The target is a DUF559 domain-containing protein from Piscirickettsia, or possibly one domain of it. Its binding site comprises the loop from a lysine to a glutamate near the N-terminus, a tryptophan and the short helix after it, and the C-terminal helix and tail. The binder is an antibody Fv. All structures and binding effects described here are computed, not measured.

Target sequence: MPSRVSAGERAFKLHCRLEKITLPEQEYRFHKTRKWRFDFAWPDLKIAVEVEGGAYSQGRHTRGKGFEADCEKYNTATESGWRVFRYSTQQVSQYIAIRQLKRVLEKYHVDD

Starting Fv: VH: EVQLVESGGGLVQPGGSLRLSCAASGFRVRYRAMHWVRQAPGKGLEWVAAINLLEDSTYYADSVKGRFTISADTSKNTAYLQMNSLRAEDTAVYYCSRASILGALAVWGQGTLVTVSS VL: DIQMTQSPSSLSASVGDRVTITCRASQDIDDDLAWYQQKPGKAPKLLIYSADKLLSGVPSRFSGSRSGTDFTLTISSLQPEDFATYYCQQYDNYPWTFGQGTKVEIK

A model of the two together, with the target as the first chain:
């Protein structure tokens, strides 16, 4: 099988290390019975990250049922209190993703 | 409430061993790097060791490499510092600390005293 | 290993004074520099991370800055509760290292 981790996902992990951001859990299952996963998660903060290249095989459907399946997954995540950030591989490589996430994580100013 | 509580300090002879514990509450040790920092009486802070379970990595200060081992038990949500071949210069208050999501040491315990003396 | 050279080792100041403490890294550490406050018998408390980011709940009279490998902690108007020992610490590369500390005392 080809690598389960896309170039975008590898770049995201590198960016976490460069910015001194705690590495998130990978391929995190957030639901008790459904096989939904986030590419990355900080579960204690309920923040998740999806990278388009890493998400293609998980639920890339052009229209119709694929879109509705994605709606169900992300609406369920939202109902459970997750904040899910989605990026393309290009947005990750351009440092857009990590720059935004660093600002978001700064709001948690590191924990009491 | 996030808390860290150290235990296991005491008096030990040179060459002896001691194991420190750091019980964590309010978070899972799996999700954050755990650190030990020590402070000899009247002296400054010295970083000792770190463990990151997600990266499966451990790191040590040169002064303790080969003698100290950091570990964690996720079922007990506890980090440990095994200290062997103790020397007088290891005498210090040992703090457990947790890294923030952004890297710095934001959460600290109150410390446990280790005294290495004949 | 990265050495952190902190100065001064101690200083005396009065309430209301502007206080600056400096820390120099022996090599580039980007902005991976934190400042801690410690009072006798207590654990250190994080004040500043990423060189200039104030931790929530830390008074705005504290600020940090960076110029190359030189880092500065400033207290704009010293208050009675600020008499303590301050440490810088790099977290760019393992092993992590602290400066030797600066004791701020009542004049």
């Amino acid at each position: 099988m080809p690598s389960r981790v896309s170039a975008g996902e590898r770049a995201f992990k590198l960016h976490c290390r460069l910015e001194k951001i705690t590495l998130p859990e990978q391929e995190y299952r957030f639901h008790k019975t459904r096989k939904w996963r986030f590419d990355f998660a900080w579960p204690d903060l309920k923040i998740a990250v999806e990278v388009e290249g890493g998400a293609y095989s998980q639920g890339r459907h052009t229209r119709g049922k694929g879109f509705e399946a994605d709606c169900e997954k992300y609406n369920t995540a939202t109902e459970s209190g997750w904040r899910v950030f989605r990026y393309s591989t290009q947005q990750v490589s351009q440092y857009i993703a990590i720059r935004q996430l660093k600002r978001v994580l700064e709001k948690y100013h590191v924990d009491d | 409430e996030v808390q860290l509580v150290e235990s296991g300090g005491g008096l030990v002879q040179p060459g002896g061993s001691l194991r420190l514990s750091c019980a964590a509450s309010g978070f899972r040790v799996r999700y954050r790097a755990m650190h030990w920092v020590r402070q000899a009486p009247g002296k400054g802070l010295e970083w000792v060791a770190a463990i990151n379970l997600l990266e499966d990595s451990t790191y040590y200060a040169d002064s303790v490499k080969g003698r100290f081992t950091i570990s964690a038990d996720t079922s007990k949500n506890t980090a440990y510092l095994q200290m062997n071949s103790l020397r007088a210069e290891d005498t210090a208050v040992y703090y457990c600390s947790r890294a923030s999501i952004l890297g710095a040491l934001a959460v600290w315990g109150q410390g446990t005293l280790v005294t290495v003396s004949s | 290993d990265i050495q952190m050279t902190q100065s001064p080792s101690s200083l005396s100041a009065s309430v209301g004074d502007r206080v600056t403490i400096t820390c120099r890294a022996s090599q580039d550490i980007d902005d991976d520099l934190a400042w801690y406050q410690q009072k006798p018998g207590k654990a250190p408390k994080l004040l500043i991370y990423s060189a200039d980011k104030l931790l929530s709940g830390v008074p705005s009279r504290f600020s940090g800055s960076r110029s190359g490998t030189d880092f500065t902690l400033t207290i704009s108007s010293l208050q009675p509760e600020d008499f303590a020992t301050y440490y810088c610490q790099q977290y760019d590369n393992y092993p992590w290292t602290f400066g030797q500390g600066t004791k701020v005392e009542i004049k």

Numbering is sequential along each chain, and residues without a heavy-chain or light-chain label belong to the target. Each variant is compared with its parent, the best design up to that point.

## Variant 1

Phenylalanine in place of heavy-chain Leu102 (CDR-H3), with glutamine in place of light-chain Leu55 (CDR-L2), produces tighter predicted binding. The heavy-chain leucine lay against Leu105 and Glu106; the ring keeps both and adds Ile21 and His109, plausibly covering more nonpolar surface between loop and helix. Heavy-chain Ile101 also gains His109, while light-chain positions 55 and 56 largely give it up. Neither mutation is isolated, and both are carried forward.

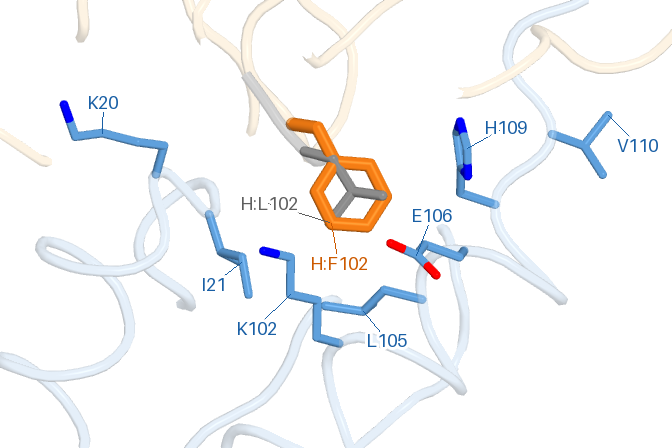
Phenylalanine in place of heavy-chain Leu102 near Ile21, Leu105, Glu106 and His109, with the old side chain gray, the new one orange and target residues blue. Here and below, any dashes link polar atoms that lie close in one sampled model; some don't hold up in repeat predictions, and the text doesn't count them.

## Variant 2

With leucine in place of heavy-chain Gly103 (CDR-H3), the modelled hold on the target is tighter. Glycine only grazed Lys20, whereas leucine rests against Lys20 and Thr22. Lysine's long stem and threonine's methyl group offer nonpolar surface, and burying it probably explains the gain. This variant becomes the parent.

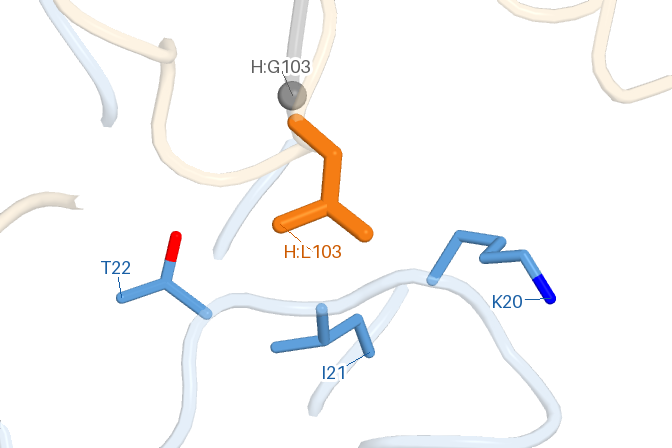
Leucine in place of heavy-chain Gly103, with Lys20, Ile21 and Thr22.

## Variant 3

With lysine in place of heavy-chain Ser100 and glutamate in place of heavy-chain Phe102, both in CDR-H3, the predicted interaction is severely undermined. Lysine preserves the backbone hydrogen bond to Thr22, but glutamate loses the ring's packing and only skims Lys20, Glu106 and His109. A negative charge beside Glu106, where a hydrophobic group sat, is a likely cause, although the lysine may contribute. The parent is retained.

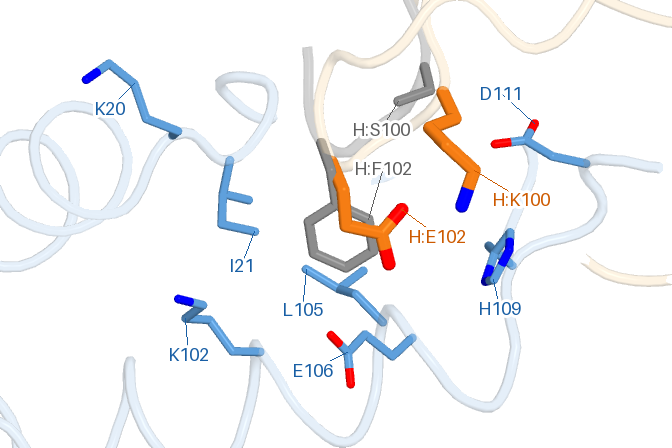
Glutamate in place of heavy-chain Phe102 and lysine in place of heavy-chain Ser100, with Ile21, Leu105, Glu106 and His109.

## Variant 4

Glycine in place of heavy-chain Leu103, with serine in place of light-chain Asp32 (CDR-L1), is expected to make binding weaker. Glycine gives up the packing on Lys20 and Thr22. Serine hydrogen-bonds to Lys20 where aspartate formed a salt bridge, and light-chain Asp30 picks up a salt bridge to that lysine. Since Lys20 still has charged partners, the missing leucine seems the likelier cause. Neither mutation is kept.

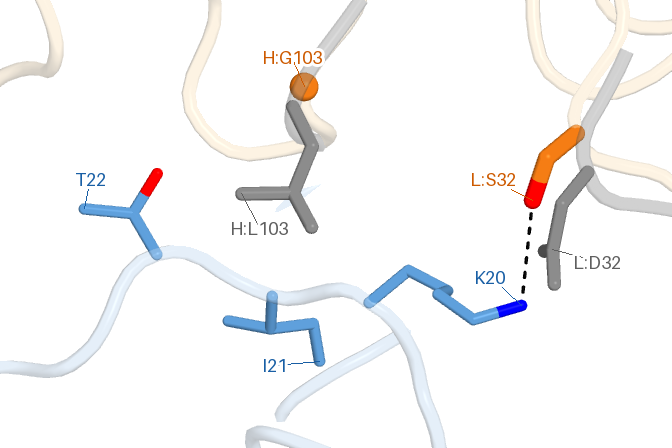
Glycine in place of heavy-chain Leu103 and serine in place of light-chain Asp32, with Lys20, Ile21 and Thr22.

## Variant 5

For glycine in place of heavy-chain Leu103 with alanine in place of light-chain Asp32, the predicted effect on binding is unfavorable. Alanine still lies against Lys20 but cannot form a salt bridge, and the leucine's contacts are again lost. The shared glycine may account for both this result and the previous one. The parent stands.

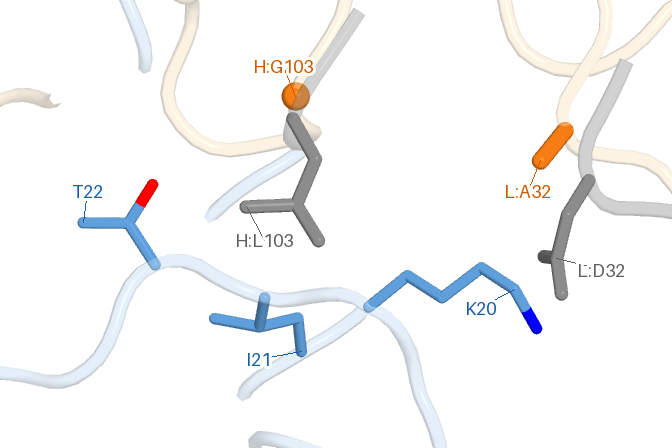
Glycine in place of heavy-chain Leu103 and alanine in place of light-chain Asp32, with Lys20, Ile21 and Thr22.

## Variant 6

Asparagine in place of heavy-chain Phe102, with tryptophan in place of light-chain Tyr49 (framework), produces weaker predicted binding. The small polar asparagine leaves the helix and merely brushes Lys20 and Ile21. Tryptophan trades a marginal contact with His109 for packing on Glu106, which light-chain Lys53 also reaches. These additions apparently cannot replace the phenylalanine, though the tryptophan's own effect is unknown. Both mutations are dropped.

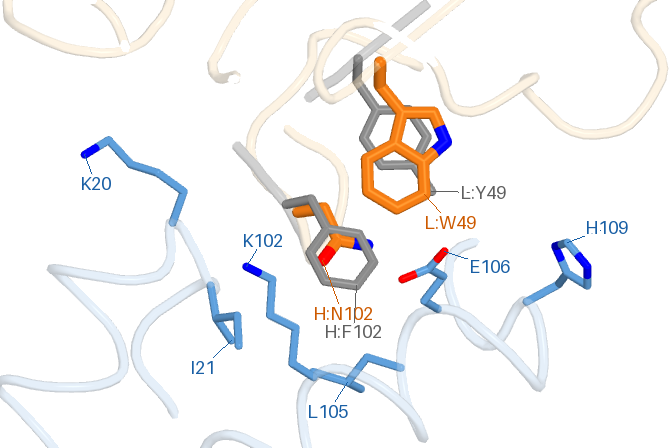
Asparagine in place of heavy-chain Phe102 and tryptophan in place of light-chain Tyr49, with Lys20, Ile21, Glu106 and His109.

## Variant 7

With glutamate in place of heavy-chain Arg98 and glutamine in place of heavy-chain Leu103, both in CDR-H3, the modelled hold is much looser. Glutamine keeps Lys20 but loses Thr22, and heavy-chain Ile101 loses Leu45. Neither residue at heavy-chain position 98 contacts the target steadily here, so contacts leave the size of the drop unexplained. Reversing a charge near the acidic tail, Asp111 and Asp112, may be repulsive. The parent is unchanged.

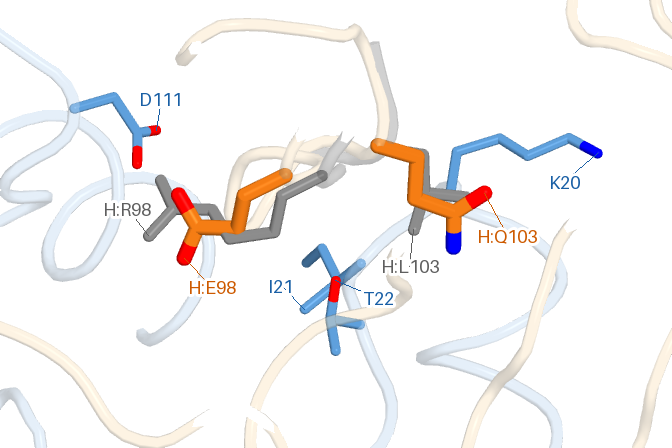
Glutamine in place of heavy-chain Leu103 and glutamate in place of heavy-chain Arg98, with Lys20, Thr22 and Asp111.

## Variant 8

With isoleucine in place of heavy-chain Leu103 and threonine in place of light-chain Gln55, the predicted interaction is essentially undisturbed. Isoleucine retains Lys20 and Thr22 and adds Ile21, while threonine loses only a faint contact with Asp112. Either branched hydrophobic side chain appears to suit this loop. The parent is retained.

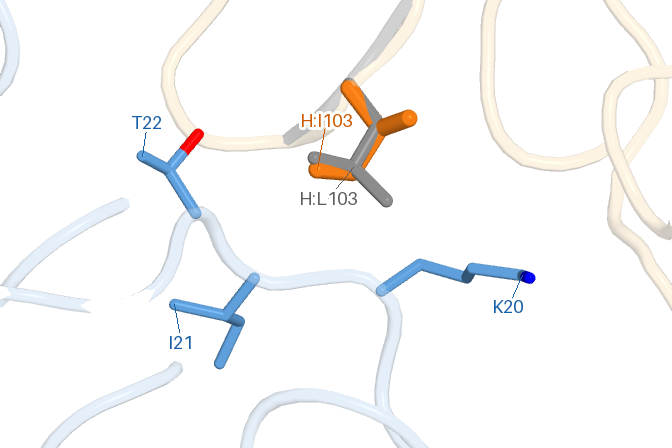
Isoleucine in place of heavy-chain Leu103, with Lys20, Ile21 and Thr22.

## Variant 9

Asparagine in place of heavy-chain Ser100, with alanine in place of light-chain Asp32, is expected to make binding stronger. Asparagine maintains the backbone hydrogen bond to Thr22, and alanine keeps the packing on Lys20 without the salt bridge. Light-chain Asp92 now lies against Lys20, and light-chain Tyr49 packs and hydrogen-bonds with His109. The gain may arise from these neighbouring adjustments and cannot be assigned to either mutation, but the lost salt bridge appears dispensable. Both mutations enter the parent.

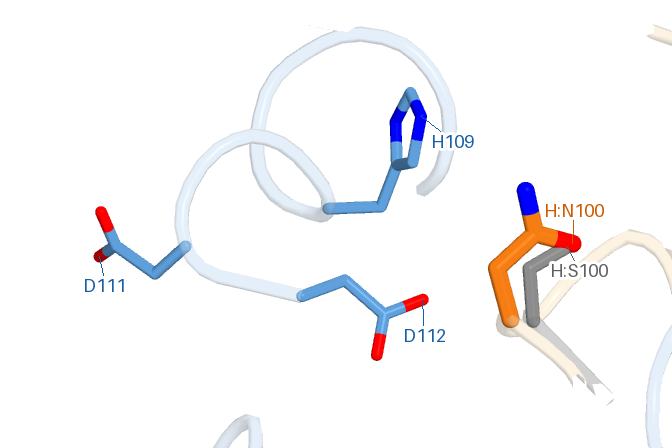
Asparagine in place of heavy-chain Ser100, with His109, Asp111 and Asp112.

## Variant 10

For glutamate in place of heavy-chain Ala99 (CDR-H3), the predicted effect is neutral. Alanine had no stable target contact, and glutamate only just reaches Thr22, so the charge probably has little to act on. Heavy-chain Leu103 gains Ile21 and light-chain Gln55 hydrogen-bonds to the Asp112 backbone, while light-chain Tyr49 loses its packing on His109. The mutation is not kept.

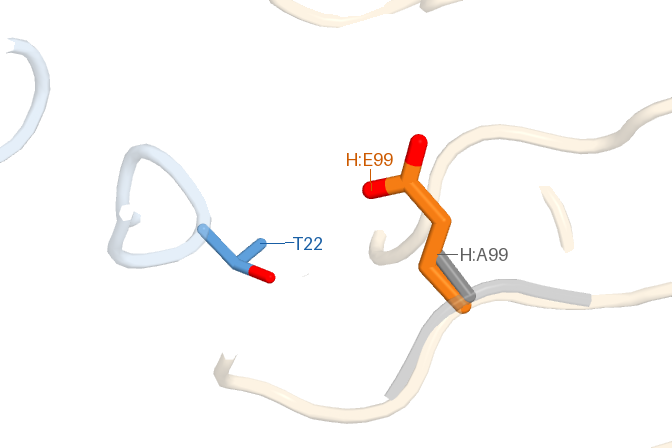
Glutamate in place of heavy-chain Ala99, with Thr22.

## Variant 11

Valine in place of heavy-chain Leu53 (CDR-H2), with glutamate in place of heavy-chain Ala99, leaves predicted binding about the same. Neither leucine nor valine engages the target, and the glutamate again just grazes Thr22. A salt bridge appears between heavy-chain Glu55 and Arg17 without evident benefit. The parent stands.

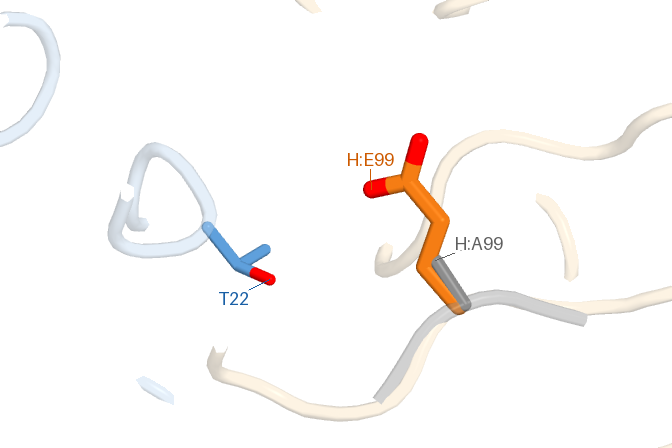
Glutamate in place of heavy-chain Ala99, shown beside Thr22.

## Variant 12

With leucine in place of heavy-chain Ile101 (CDR-H3) and phenylalanine in place of light-chain Tyr91 (CDR-L3), the modelled hold is looser. Leucine keeps the backbone hydrogen bonds to Thr22 and Asp112 and the packing on Leu45 and Leu105, but loses packing on Thr22, Trp42 and His109. Phenylalanine sits more closely against Lys20 than tyrosine did. The pocket may favor isoleucine's branching near the backbone, although the two mutations are not separated. Neither is adopted.

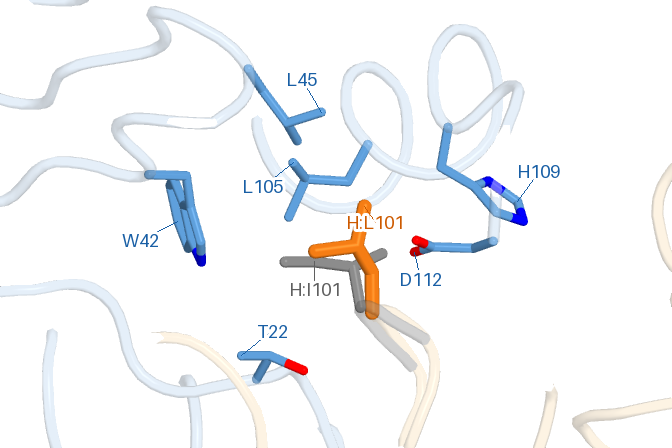
Leucine in place of heavy-chain Ile101, with Thr22, Trp42, Leu45, Leu105 and His109.

## Variant 13

With tryptophan in place of heavy-chain Glu55 (CDR-H2), the predicted interaction is undermined. Glutamate lay against Leu23; tryptophan keeps that contact and adds Lys13 and Arg17. The extra contacts therefore do not explain the result, but an acid may suit this basic patch better than a bulky ring. The parent is retained.

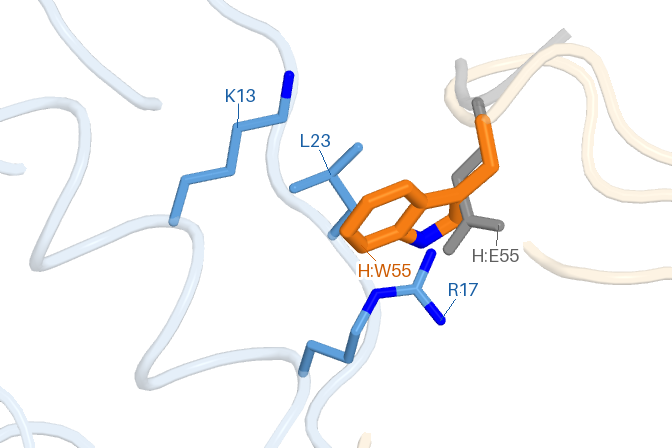
Tryptophan in place of heavy-chain Glu55, with Lys13, Arg17 and Leu23.

## Variant 14

Glycine in place of light-chain Asp30 (CDR-L1), with aspartate in place of light-chain Asn93 (CDR-L3), is expected to make binding neither stronger nor weaker. Neither position holds a steady target contact before or after, which probably explains the tolerance. Light-chain Asp92 loses its packing on Lys20, and light-chain Gln55 gains a hydrogen bond to the Asp112 backbone. Both mutations are left out.

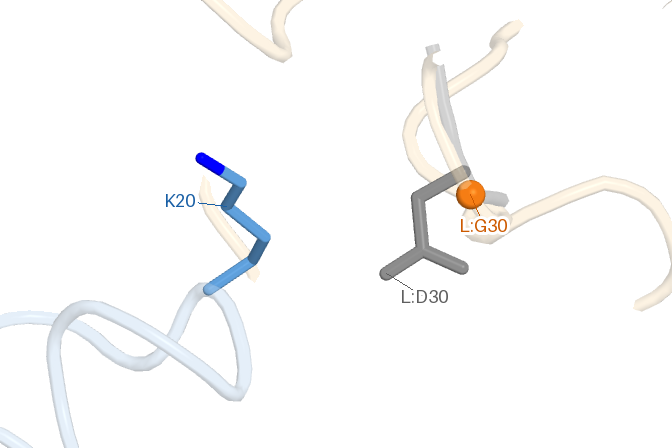
Glycine in place of light-chain Asp30, with Lys20.

## Variant 15

For valine in place of heavy-chain Leu53 alone, the predicted effect is neutral. The position stays out of contact with the target. The salt bridge between heavy-chain Glu55 and Arg17 recurs, perhaps too exposed to solvent to add much. The parent is unchanged.

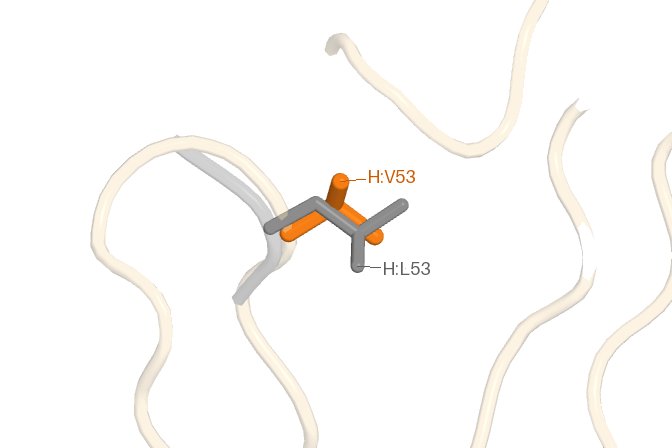
Valine in place of heavy-chain Leu53, with no target residue near enough to be drawn.

## Variant 16

Glutamate in place of heavy-chain Ala99, with glycine in place of heavy-chain Leu103, produces weaker predicted binding. The glutamate makes only slight contact with Thr22, glycine forfeits the packing on Lys20 and Thr22, and light-chain Asp92 no longer packs against Lys20. Because the glutamate alone is neutral, the loss points to removal of the leucine, consistent with variants 2, 4 and 5. The parent is retained.

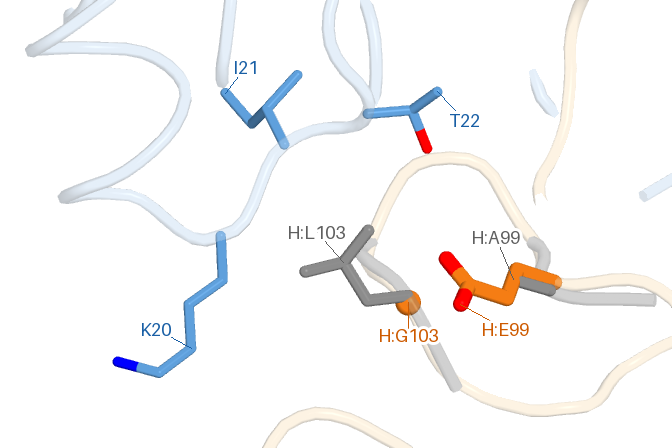
Glycine in place of heavy-chain Leu103 and glutamate in place of heavy-chain Ala99, with Lys20, Ile21 and Thr22.

## Final design and requirements of the site

Variant 9 is the best design, with a confidently modelled interface and predicted binding far better than that of the starting Fv. Its mutated residues are heavy-chain Asn100, Phe102 and Leu103 and light-chain Ala32 and Gln55.

Final Fv: VH: EVQLVESGGGLVQPGGSLRLSCAASGFRVRYRAMHWVRQAPGKGLEWVAAINLLEDSTYYADSVKGRFTISADTSKNTAYLQMNSLRAEDTAVYYCSRANIFLALAVWGQGTLVTVSS VL: DIQMTQSPSSLSASVGDRVTITCRASQDIDDALAWYQQKPGKAPKLLIYSADKLQSGVPSRFSGSRSGTDFTLTISSLQPEDFATYYCQQYDNYPWTFGQGTKVEIK

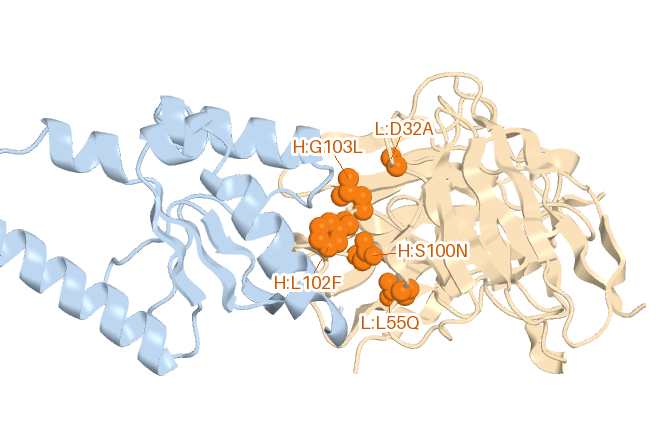
The final complex, with the target pale blue, the binder pale orange and side chains that differ from the start as orange spheres.

The predictions favor three consecutive hydrophobic residues in CDR-H3. Heavy-chain position 101 suits isoleucine, set among Trp42, Leu45, Leu105 and His109, with its backbone bonded to Thr22. Heavy-chain position 102 suits an aromatic ring spanning Ile21 and the C-terminal helix, and heavy-chain position 103 suits leucine or isoleucine against Lys20 and Thr22.

Around this core, the favored design pairs heavy-chain Arg30, Arg32 and Arg98 with the target's Glu25, Asp44 and Asp112, and light-chain Asp92 with Lys20. Heavy-chain Asn100 and light-chain Ala32 are favored together, with light-chain Tyr49 against His109. Heavy-chain positions 53 and 99 and light-chain positions 30 and 93 tolerate the mutations tried.

The predictions argue against glycine at heavy-chain position 103 and tryptophan at heavy-chain position 55. From paired mutations only, they also discourage polar or acidic residues at heavy-chain positions 102 and 103, leucine at heavy-chain position 101, and charge reversal at heavy-chain position 98.